Nanobody replacements against a DUF960 domain-containing protein

A tryptophan, the only one in the target, sits on a helix within the site, close to a strand and an arginine-bearing loop. The target is a DUF960 domain-containing protein from Mycoplasmatota, and the binder is a nanobody. All structures and outcomes here are computed predictions, and none comes from an assay.

Target sequence: MMKHKCTFSRSTRYLTRGISETVPLEIQIFMWSEIDKVVVAEQVDYLQVFEFKVKENHIEIEHRQEDPAYKKVHKVKKLNDYISLDQIKVFVIDDIDHSTMLLSSEY

Starting nanobody: EVQLVESGGGLVQAGGSLRLFCAASGFTFSSYLMAWLRQAPGKRREWVALILTDGTRLYADSVKDRFTISRDNAKNTVSLQMNSLKPEDTAIYFCARGDWGDFDLWGQGTQVTVSS

Modelled complex:
């Protein structure tokens, strides 16, 4: 017996004001594209987590989900606009007919 | 010339609907992401809806279940269907063209006023 099927449909994706004010658009698109890869692999959890750590020469973006367990760390060239991302955690939650990207502080 | 021209704004009662249109000219429309933004009096311009070149659509949570963005690459148009309108949707709505992180071309805007 299956729980609901997670699709993260490309036509019903929402983001909060916190995301639009904090996360550069190219980083938002990147996060959605990484979710698309997990969806194509058909091994997707309803909760996707992205965590940002700003380092001296790059930014680390950790993408993870709990079930099935998955974690991948991306290293991205640091730009001045990205400094505000340090230690931010982003959730993307699939709720059957839509999905929402939000800051963990907005949950 | 390279331009975006918005139309379809107006006065509507709360609960009503409007469809905004944006006509693009002078560039390869299908190569750009397109967006609708809005600015209410005394407020900062805020992002409302975006449609990528592959048809992926992103929406501000504030317009969930009410607004739909669409594009027609054959006609070089982008539209915003706005349903269940609320007074807080009152704003000047702008069509914008973008690439990775920047909007580099804007229309002059079209006024939407939602009366209670």
């Amino acid at each position: 017996m299956m729980k609901h099927k997670c699709t993260f449909s490309r036509s019903t994706r929402y983001l909060t004001r916190g995301i639009s004010e904090t996360v550069p658009l190219e980083i938002q698109i990147f996060m959605w594209s990484e979710i698309d890869k997990v969806v194509v692999a058909e091994q997707v959890d309803y909760l996707q987590v992205f965590e940002f750590k700003v380092k001296e020469n790059h930014i680390e973006i950790e993408h993870r989900q709990e079930d099935p367990a998955y974690k991948k760390v991306h290293k991205v060239k640091k730009l001045n606009d990205y400094i505000s991302l340090d230690q931010i955690k982003v959730f993307v939650i699939d709720d059957i007919d839509h999905s929402t990207m939000l800051l963990s502080s907005e949950y | 010339e390279v331009q975006l021209v918005e139309s379809g704004g107006g006065l509507v009662q709360a609960g009503g609907s409007l469809r905004l249109f944006c006509a693009a000219s002078g560039f390869t429309f299908s190569s750009y992401l397109m967006a609708w933004l809005r600015q209410a009096p005394g407020k900062r311009r805020e992002w409302v809806a975006l449609i990528l070149t592959d048809g992926t659509r992103l929406y501000a949570d504030s317009v969930k279940d009410r607004f739909t963005i669409s594009r027609d690459n054959a006609k070089n148009t982008v539209s915003l269907q706005m349903n269940s309108l609320k007074p807080e949707d009152t704003a000047i709505y702008f069509c914008a063209r973008g690439d990775w992180g920047d909007f580099d071309l804007w229309g002059q805007g079209t006024q939407v006023t939602v009366s209670s």

Numbering is sequential along each chain, with no antibody scheme. At the start, the binder's CDR2 and adjoining framework form backbone hydrogen bonds with target R10, R13 and L15, while CDR2 and CDR3 side chains rest on target helix residues L25, E26, I29 and W32. Replacements are always in the binder, and the residues they touch are the target's. Each step is compared with the baseline, the best design so far, which changes only where stated.

Q: T56 in CDR2 rests against R10 and R13. Does T56M leave binding unchanged?

A: No, predicted binding goes up, and T56M enters the baseline. Methionine keeps both contacts and also reaches W32, so its longer nonpolar chain probably covers more surface.

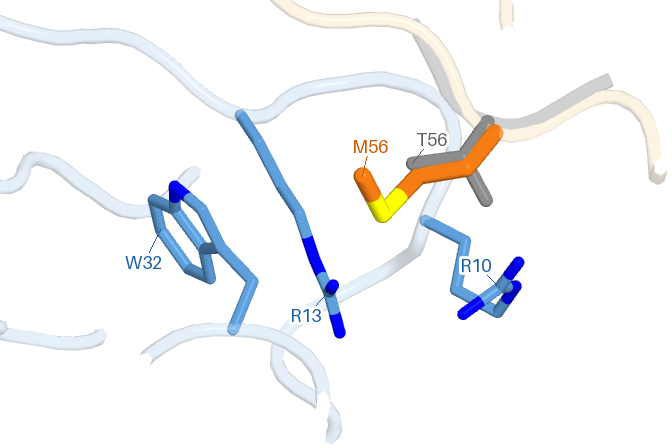
T56M, with the old side chain gray, the new one orange and target R10, R13 and W32 blue. In every panel, a dashed line is a polar contact in that particular model; only those that persist from model to model count as bonds in the text.

Q: L50 in CDR2 and F103 in CDR3 both touch L25. Is it true that L50K/F103L would impair recognition?

A: True, modelled recognition is impaired. K50 still meets L25, but L103 has no stable contact, and a new hydrogen bond from binder W47 to target S20 does not compensate. L25 may prefer ample nonpolar cover.

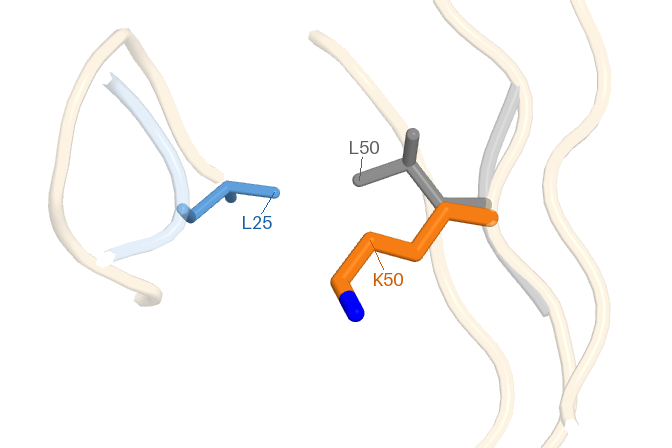
L50K beside target L25.

Q: M56 touches R10, R13 and W32, while its neighbour R57 bonds to the R10 backbone and touches S11. Does M56R/R57E raise binding?

A: It doesn't; predicted binding falls sharply. The binder cannot be placed reliably, though repulsion between R56 and the target arginines is a plausible cause.

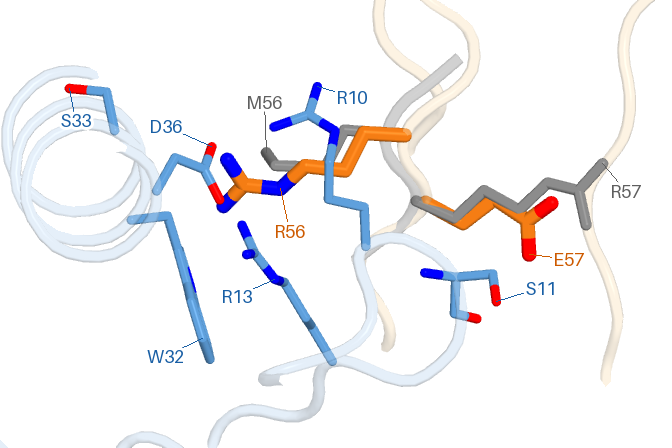
M56R/R57E laid onto the earlier pose, near target R10, S11, R13 and W32.

Q: R57 meets R10 and S11, and W100 in CDR3 lies against E26 and I29. Does R57K/W100Y cost anything in binding?

A: No, it gains predicted binding, and both replacements join the baseline. K57 keeps the same contacts and Y100 keeps only I29, so the contacts do not explain the gain.

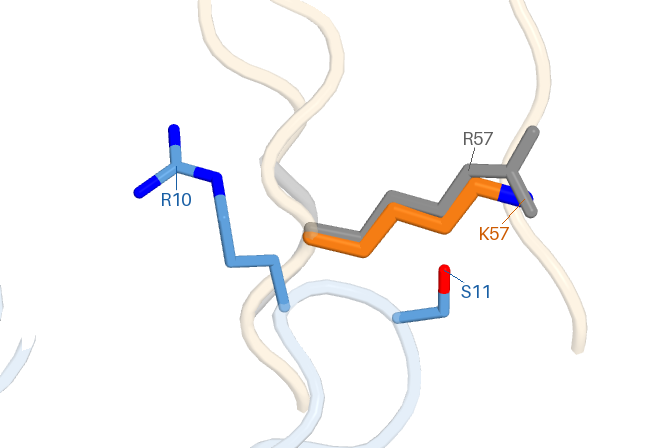
R57K beside target R10 and S11.

Q: M56 now touches R10 and R13, and K57 meets R10 and S11. Does M56T/K57L leave binding unchanged?

A: No, computed binding goes down. L57 preserves its contacts and T56 hydrogen-bonds to R10, but T56 misses R13, and binder K64 loses its hydrogen bond to target H98. Either loss could matter.

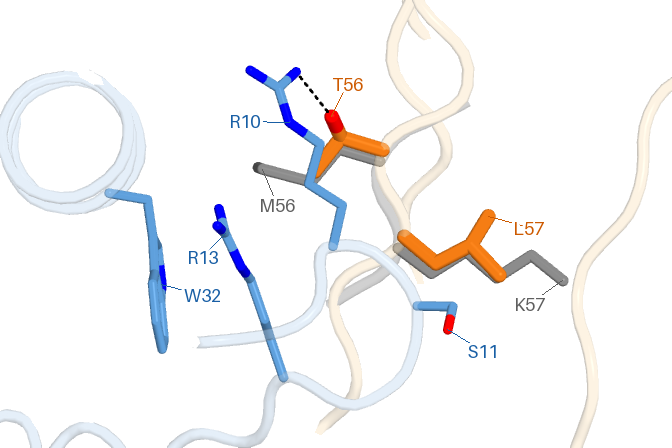
M56T/K57L near target R10, S11, R13 and W32.

Q: Y59 in CDR2 pairs its backbone with R13 and L15 and leans on Y14, while Y100 touches I29. Is it true that Y59F/Y100M would impair recognition?

A: Not true; predicted recognition stays about steady, and the baseline stands. F59 retains every contact, suggesting the hydroxyl is dispensable. M100 only grazes E26.

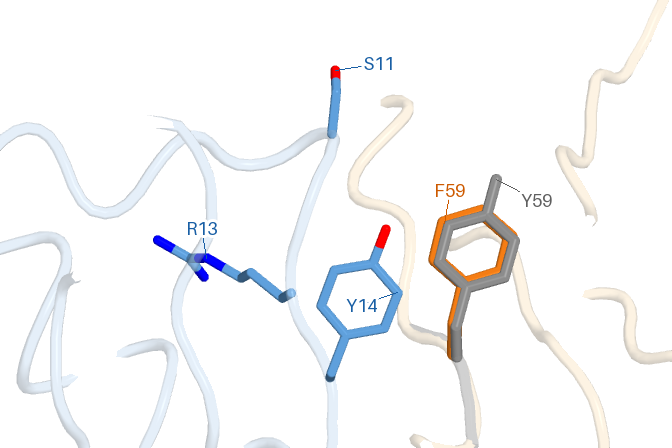
Y59F beside target S11, R13 and Y14.

Q: L52 in CDR2 touches I29, and Y59 lies along the target strand from R13 to L15. Does L52F/Y59S raise binding?

A: It doesn't; it greatly lowers expected binding. Both positions keep their partners, but binder K64 loses its hydrogen bond to H98. Serine may cover Y14 poorly, or phenylalanine may crowd I29.

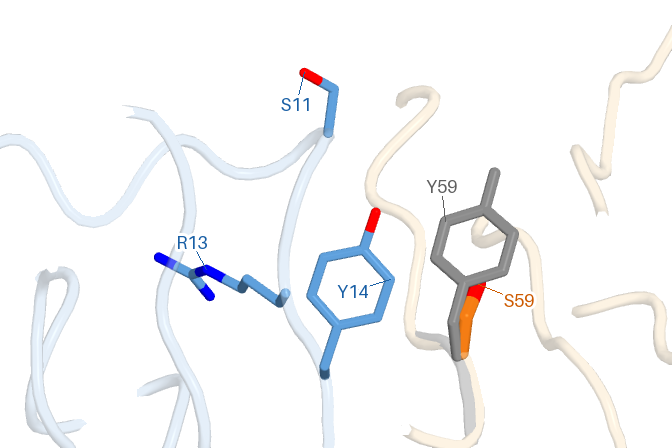
Y59S beside target S11, R13 and Y14.

Q: G55 in CDR2 just brushes R10, and Y100 rests on I29. Does G55Y/Y100L cost anything?

A: No real cost; predicted binding holds, though neither replacement is kept. Y55 adds no firm contact, and L100 still meets I29, which apparently does not require an aromatic partner here.

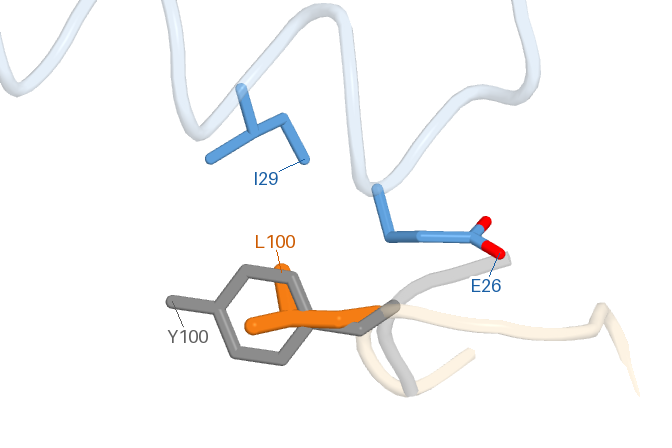
Y100L beside target E26 and I29.

Q: D54 in CDR2 forms a salt bridge with R10, and Y59 follows the target strand. Does D54E/Y59W leave binding unchanged?

A: No, modelled binding drops steeply, with no dependable placement. The longer acid may misalign the salt bridge, or tryptophan may be too bulky beside Y14.

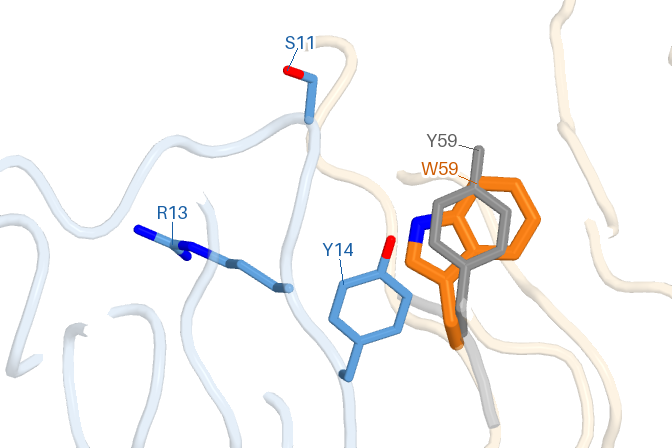
Y59W beside target S11, R13 and Y14.

Q: M56 lies against R10 and R13, and K57 against R10 and S11. Is it true that M56D/K57D would impair recognition?

A: True, predicted recognition is severely impaired, and the complex is uncertain. Acids might seem suited to nearby arginines, but short, charged aspartates probably give up packing and are costly to bury.

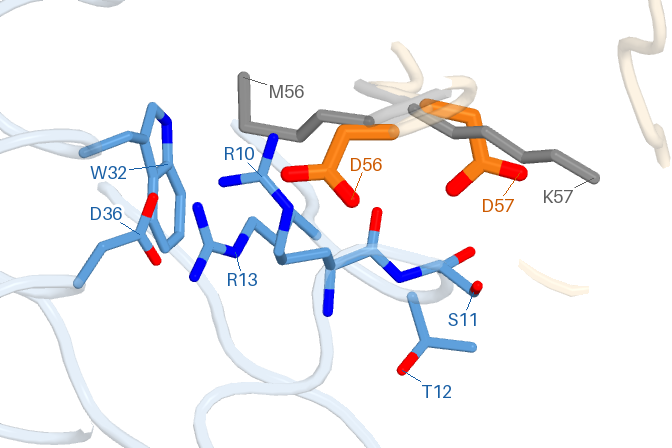
M56D/K57D laid onto the earlier pose, near target R10, S11, R13 and W32.

Q: L58 in CDR2 touches R13, L15 and W32, while G101 in CDR3 skims L25 and E26. Does L58M/G101R raise binding?

A: It does in the prediction, and both enter the baseline. M58 keeps L15 and W32, R101 forms salt bridges with E26 and D81, and binder Y100 gains a backbone bond to E26. Charge pairing is a likely contributor, although this step cannot separate the two replacements.

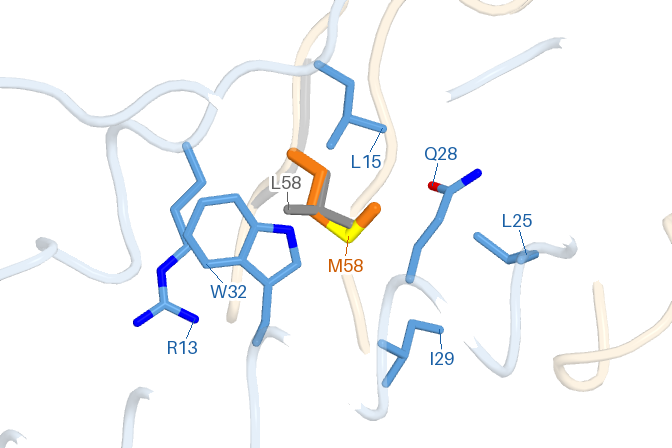
L58M near target R13, L15 and W32.

Q: L50 rests on L25, and Y59 runs beside R13, Y14 and L15. Does L50A/Y59R cost anything?

A: Yes, computed binding weakens. R59 keeps the strand contacts and adds a hydrogen bond to the S11 backbone, but A50 loses L25 and binder K64 leaves H98. Those losses presumably outweigh the new bond.

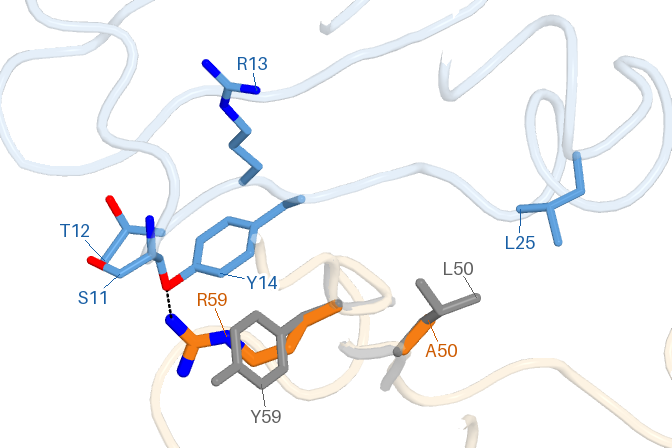
L50A/Y59R near target S11, R13, Y14 and L25.

Q: L33 in CDR1 grazes I29, and D54 pairs with R10. Does L33G/D54Y leave binding unchanged?

A: No, predicted binding falls a long way, and no trustworthy complex emerges. Tyrosine cannot make the salt bridge, and glycine may loosen CDR1.

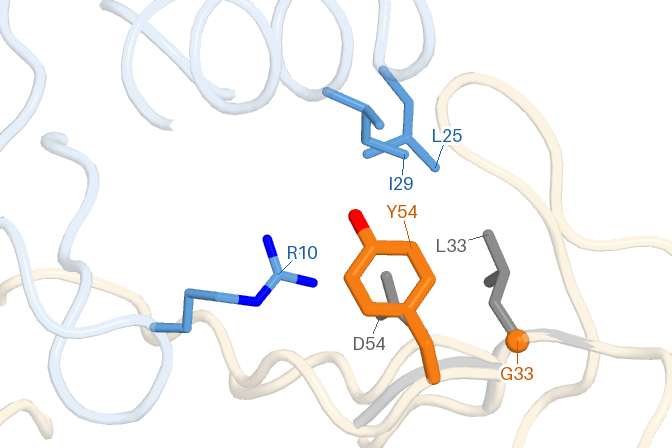
L33G/D54Y laid onto the earlier pose, near target R10, L25 and I29.

Q: In this baseline M56 touches R10, R13 and W32, and R101 bridges E26 and D81. Is it true that M56S/R101G would impair recognition?

A: True, modelled recognition suffers greatly. S56 offers only a hydrogen bond to R10, G101 hardly reaches E26, and binder D61 stops packing against L15 and T16. Lost packing and lost salt bridges may both contribute.

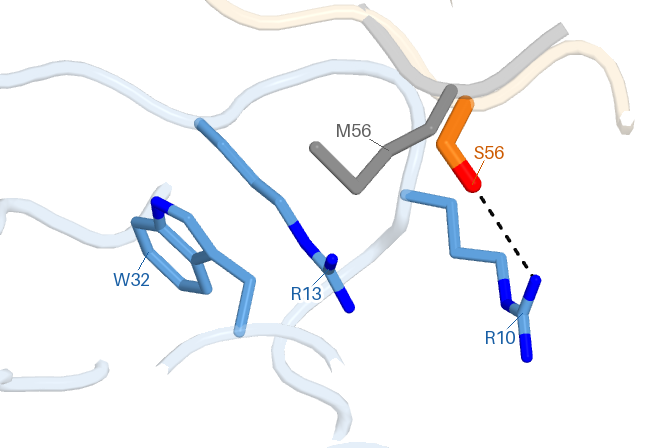
M56S beside target R10, R13 and W32.

Q: D54 makes its salt bridge to R10, and K57 meets R10 and S11. Does D54N/K57R raise binding?

A: It doesn't; expected binding is much lower. N54 scarcely meets R10, R57 keeps its backbone bond but loses S11, and binder D61 loses packing on L15 and T16. Earlier baselines tolerated R57, so the missing negative charge is the likelier cause.

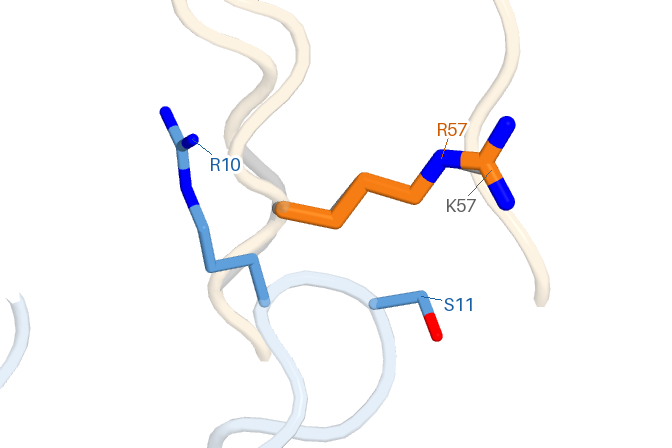
K57R beside target R10 and S11.

Q: L52 sits against I29, and Y59 against the target strand. Does L52F/Y59V cost anything?

A: Yes, much predicted binding is lost. Both positions keep their partners, but binder M56 loses W32 and binder D61 loses packing on L15 and T16, suggesting a shifted fit. F52 has now accompanied two large drops, each with a small residue at 59, so the blame cannot be divided.

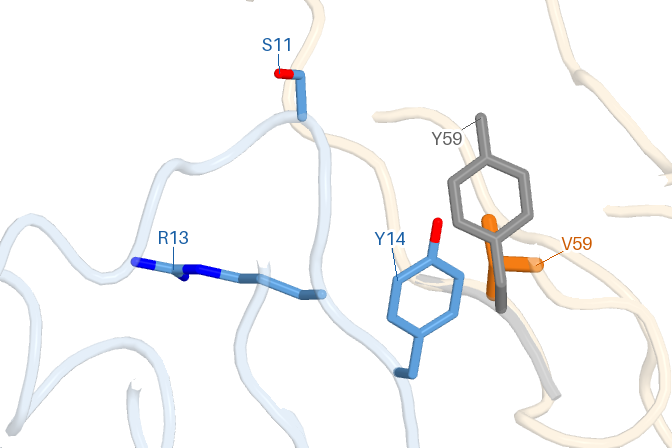
Y59V beside target S11, R13 and Y14.

Q: M56 covers R10, R13 and W32, while R101 pairs with E26 and D81. Does M56T/R101G leave binding unchanged?

A: No, computed binding drops heavily. T56 hydrogen-bonds to R10 and touches R13 but misses W32, and G101 makes no salt bridges. Binder L52 also loses I29, and Y100 its backbone bond to E26, so both loops appear less well seated.

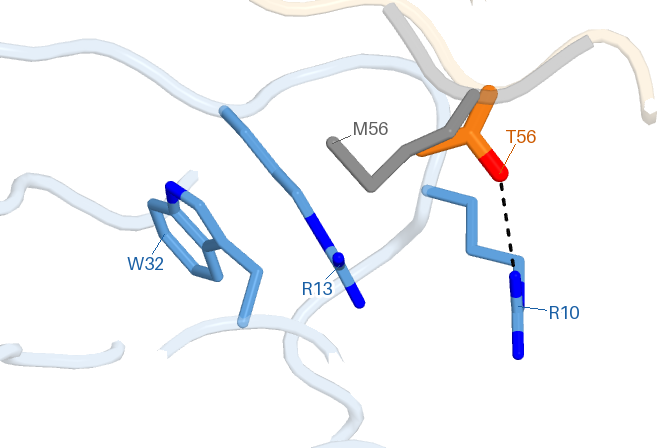
M56T beside target R10, R13 and W32.

Q: R101 lies against E26 and bridges to both E26 and D81. Is it true that R101L would impair recognition?

A: True, predicted recognition is impaired. Leucine only brushes E26. This single replacement isolates the arginine's contribution, which probably comes from placing a positive charge within reach of both acids.

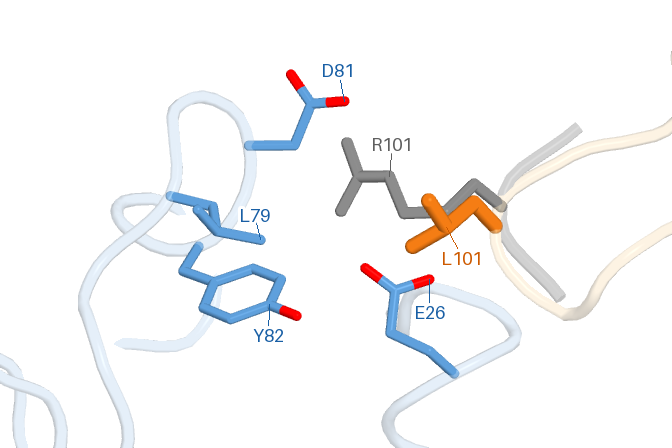
R101L beside target E26, L79, D81 and Y82.

Q: M58 nestles against L15 and W32, and R101 engages E26 and D81. Does M58W/R101N raise binding?

A: It doesn't; modelled binding is far lower, with no reliable arrangement to inspect. Tryptophan may overfill the space at 58, and neutral asparagine cannot replace the salt bridges.

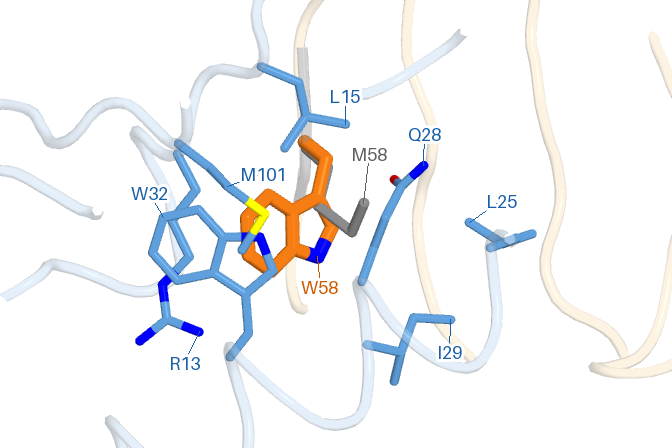
M58W laid onto the earlier pose, near target R13, L15 and W32.

The best design overall is the baseline from step 11. It carries T56M/R57K/L58M/W100Y/G101R and is predicted to bind far better than the start, with a confidently modelled interface.

Final nanobody: EVQLVESGGGLVQAGGSLRLFCAASGFTFSSYLMAWLRQAPGKRREWVALILTDGMKMYADSVKDRFTISRDNAKNTVSLQMNSLKPEDTAIYFCARGDYRDFDLWGQGTQVTVSS

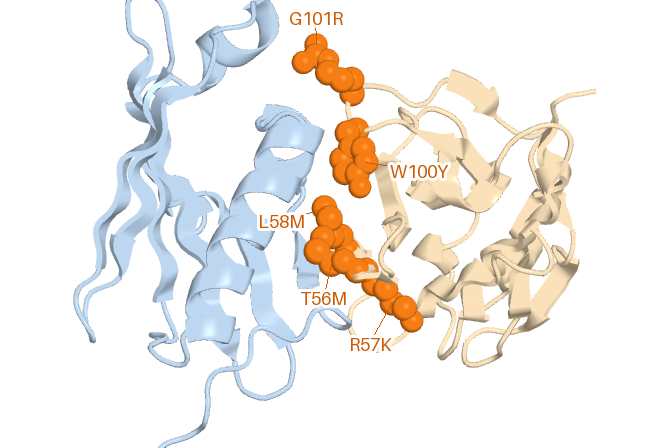
The whole final complex, with the target pale blue, the binder pale orange and the side chains that differ from the start as orange spheres.

The predictions favor a binder whose backbone at 57, 59 and 61 pairs with target R10, R13 and L15. Around that pairing they favor aspartate at 54 for target R10, methionine at 56 to span the target arginines and W32, and methionine or leucine at 58 against L15 and W32. Lysine or arginine serves at 57, and tyrosine or phenylalanine at 59 beside target Y14.

Against the target helix, they favor nonpolar binder residues, with L50 and F103 on L25 and L52 on I29, plus arginine at 101 for target E26 and D81. Position 100 appears tolerant, accepting tyrosine, methionine or leucine. The binder's framework also takes part, with E46 at target R17, W47 at L15 and K64 at H98, though these positions are untested.

The predictions disfavor removing the charge at 101. On the less certain evidence of paired replacements, they also argue against changing D54, short or charged residues at 56, acids at 57, lysine or alanine at 50, bulky rings at 52 or 58, and small residues or tryptophan at 59.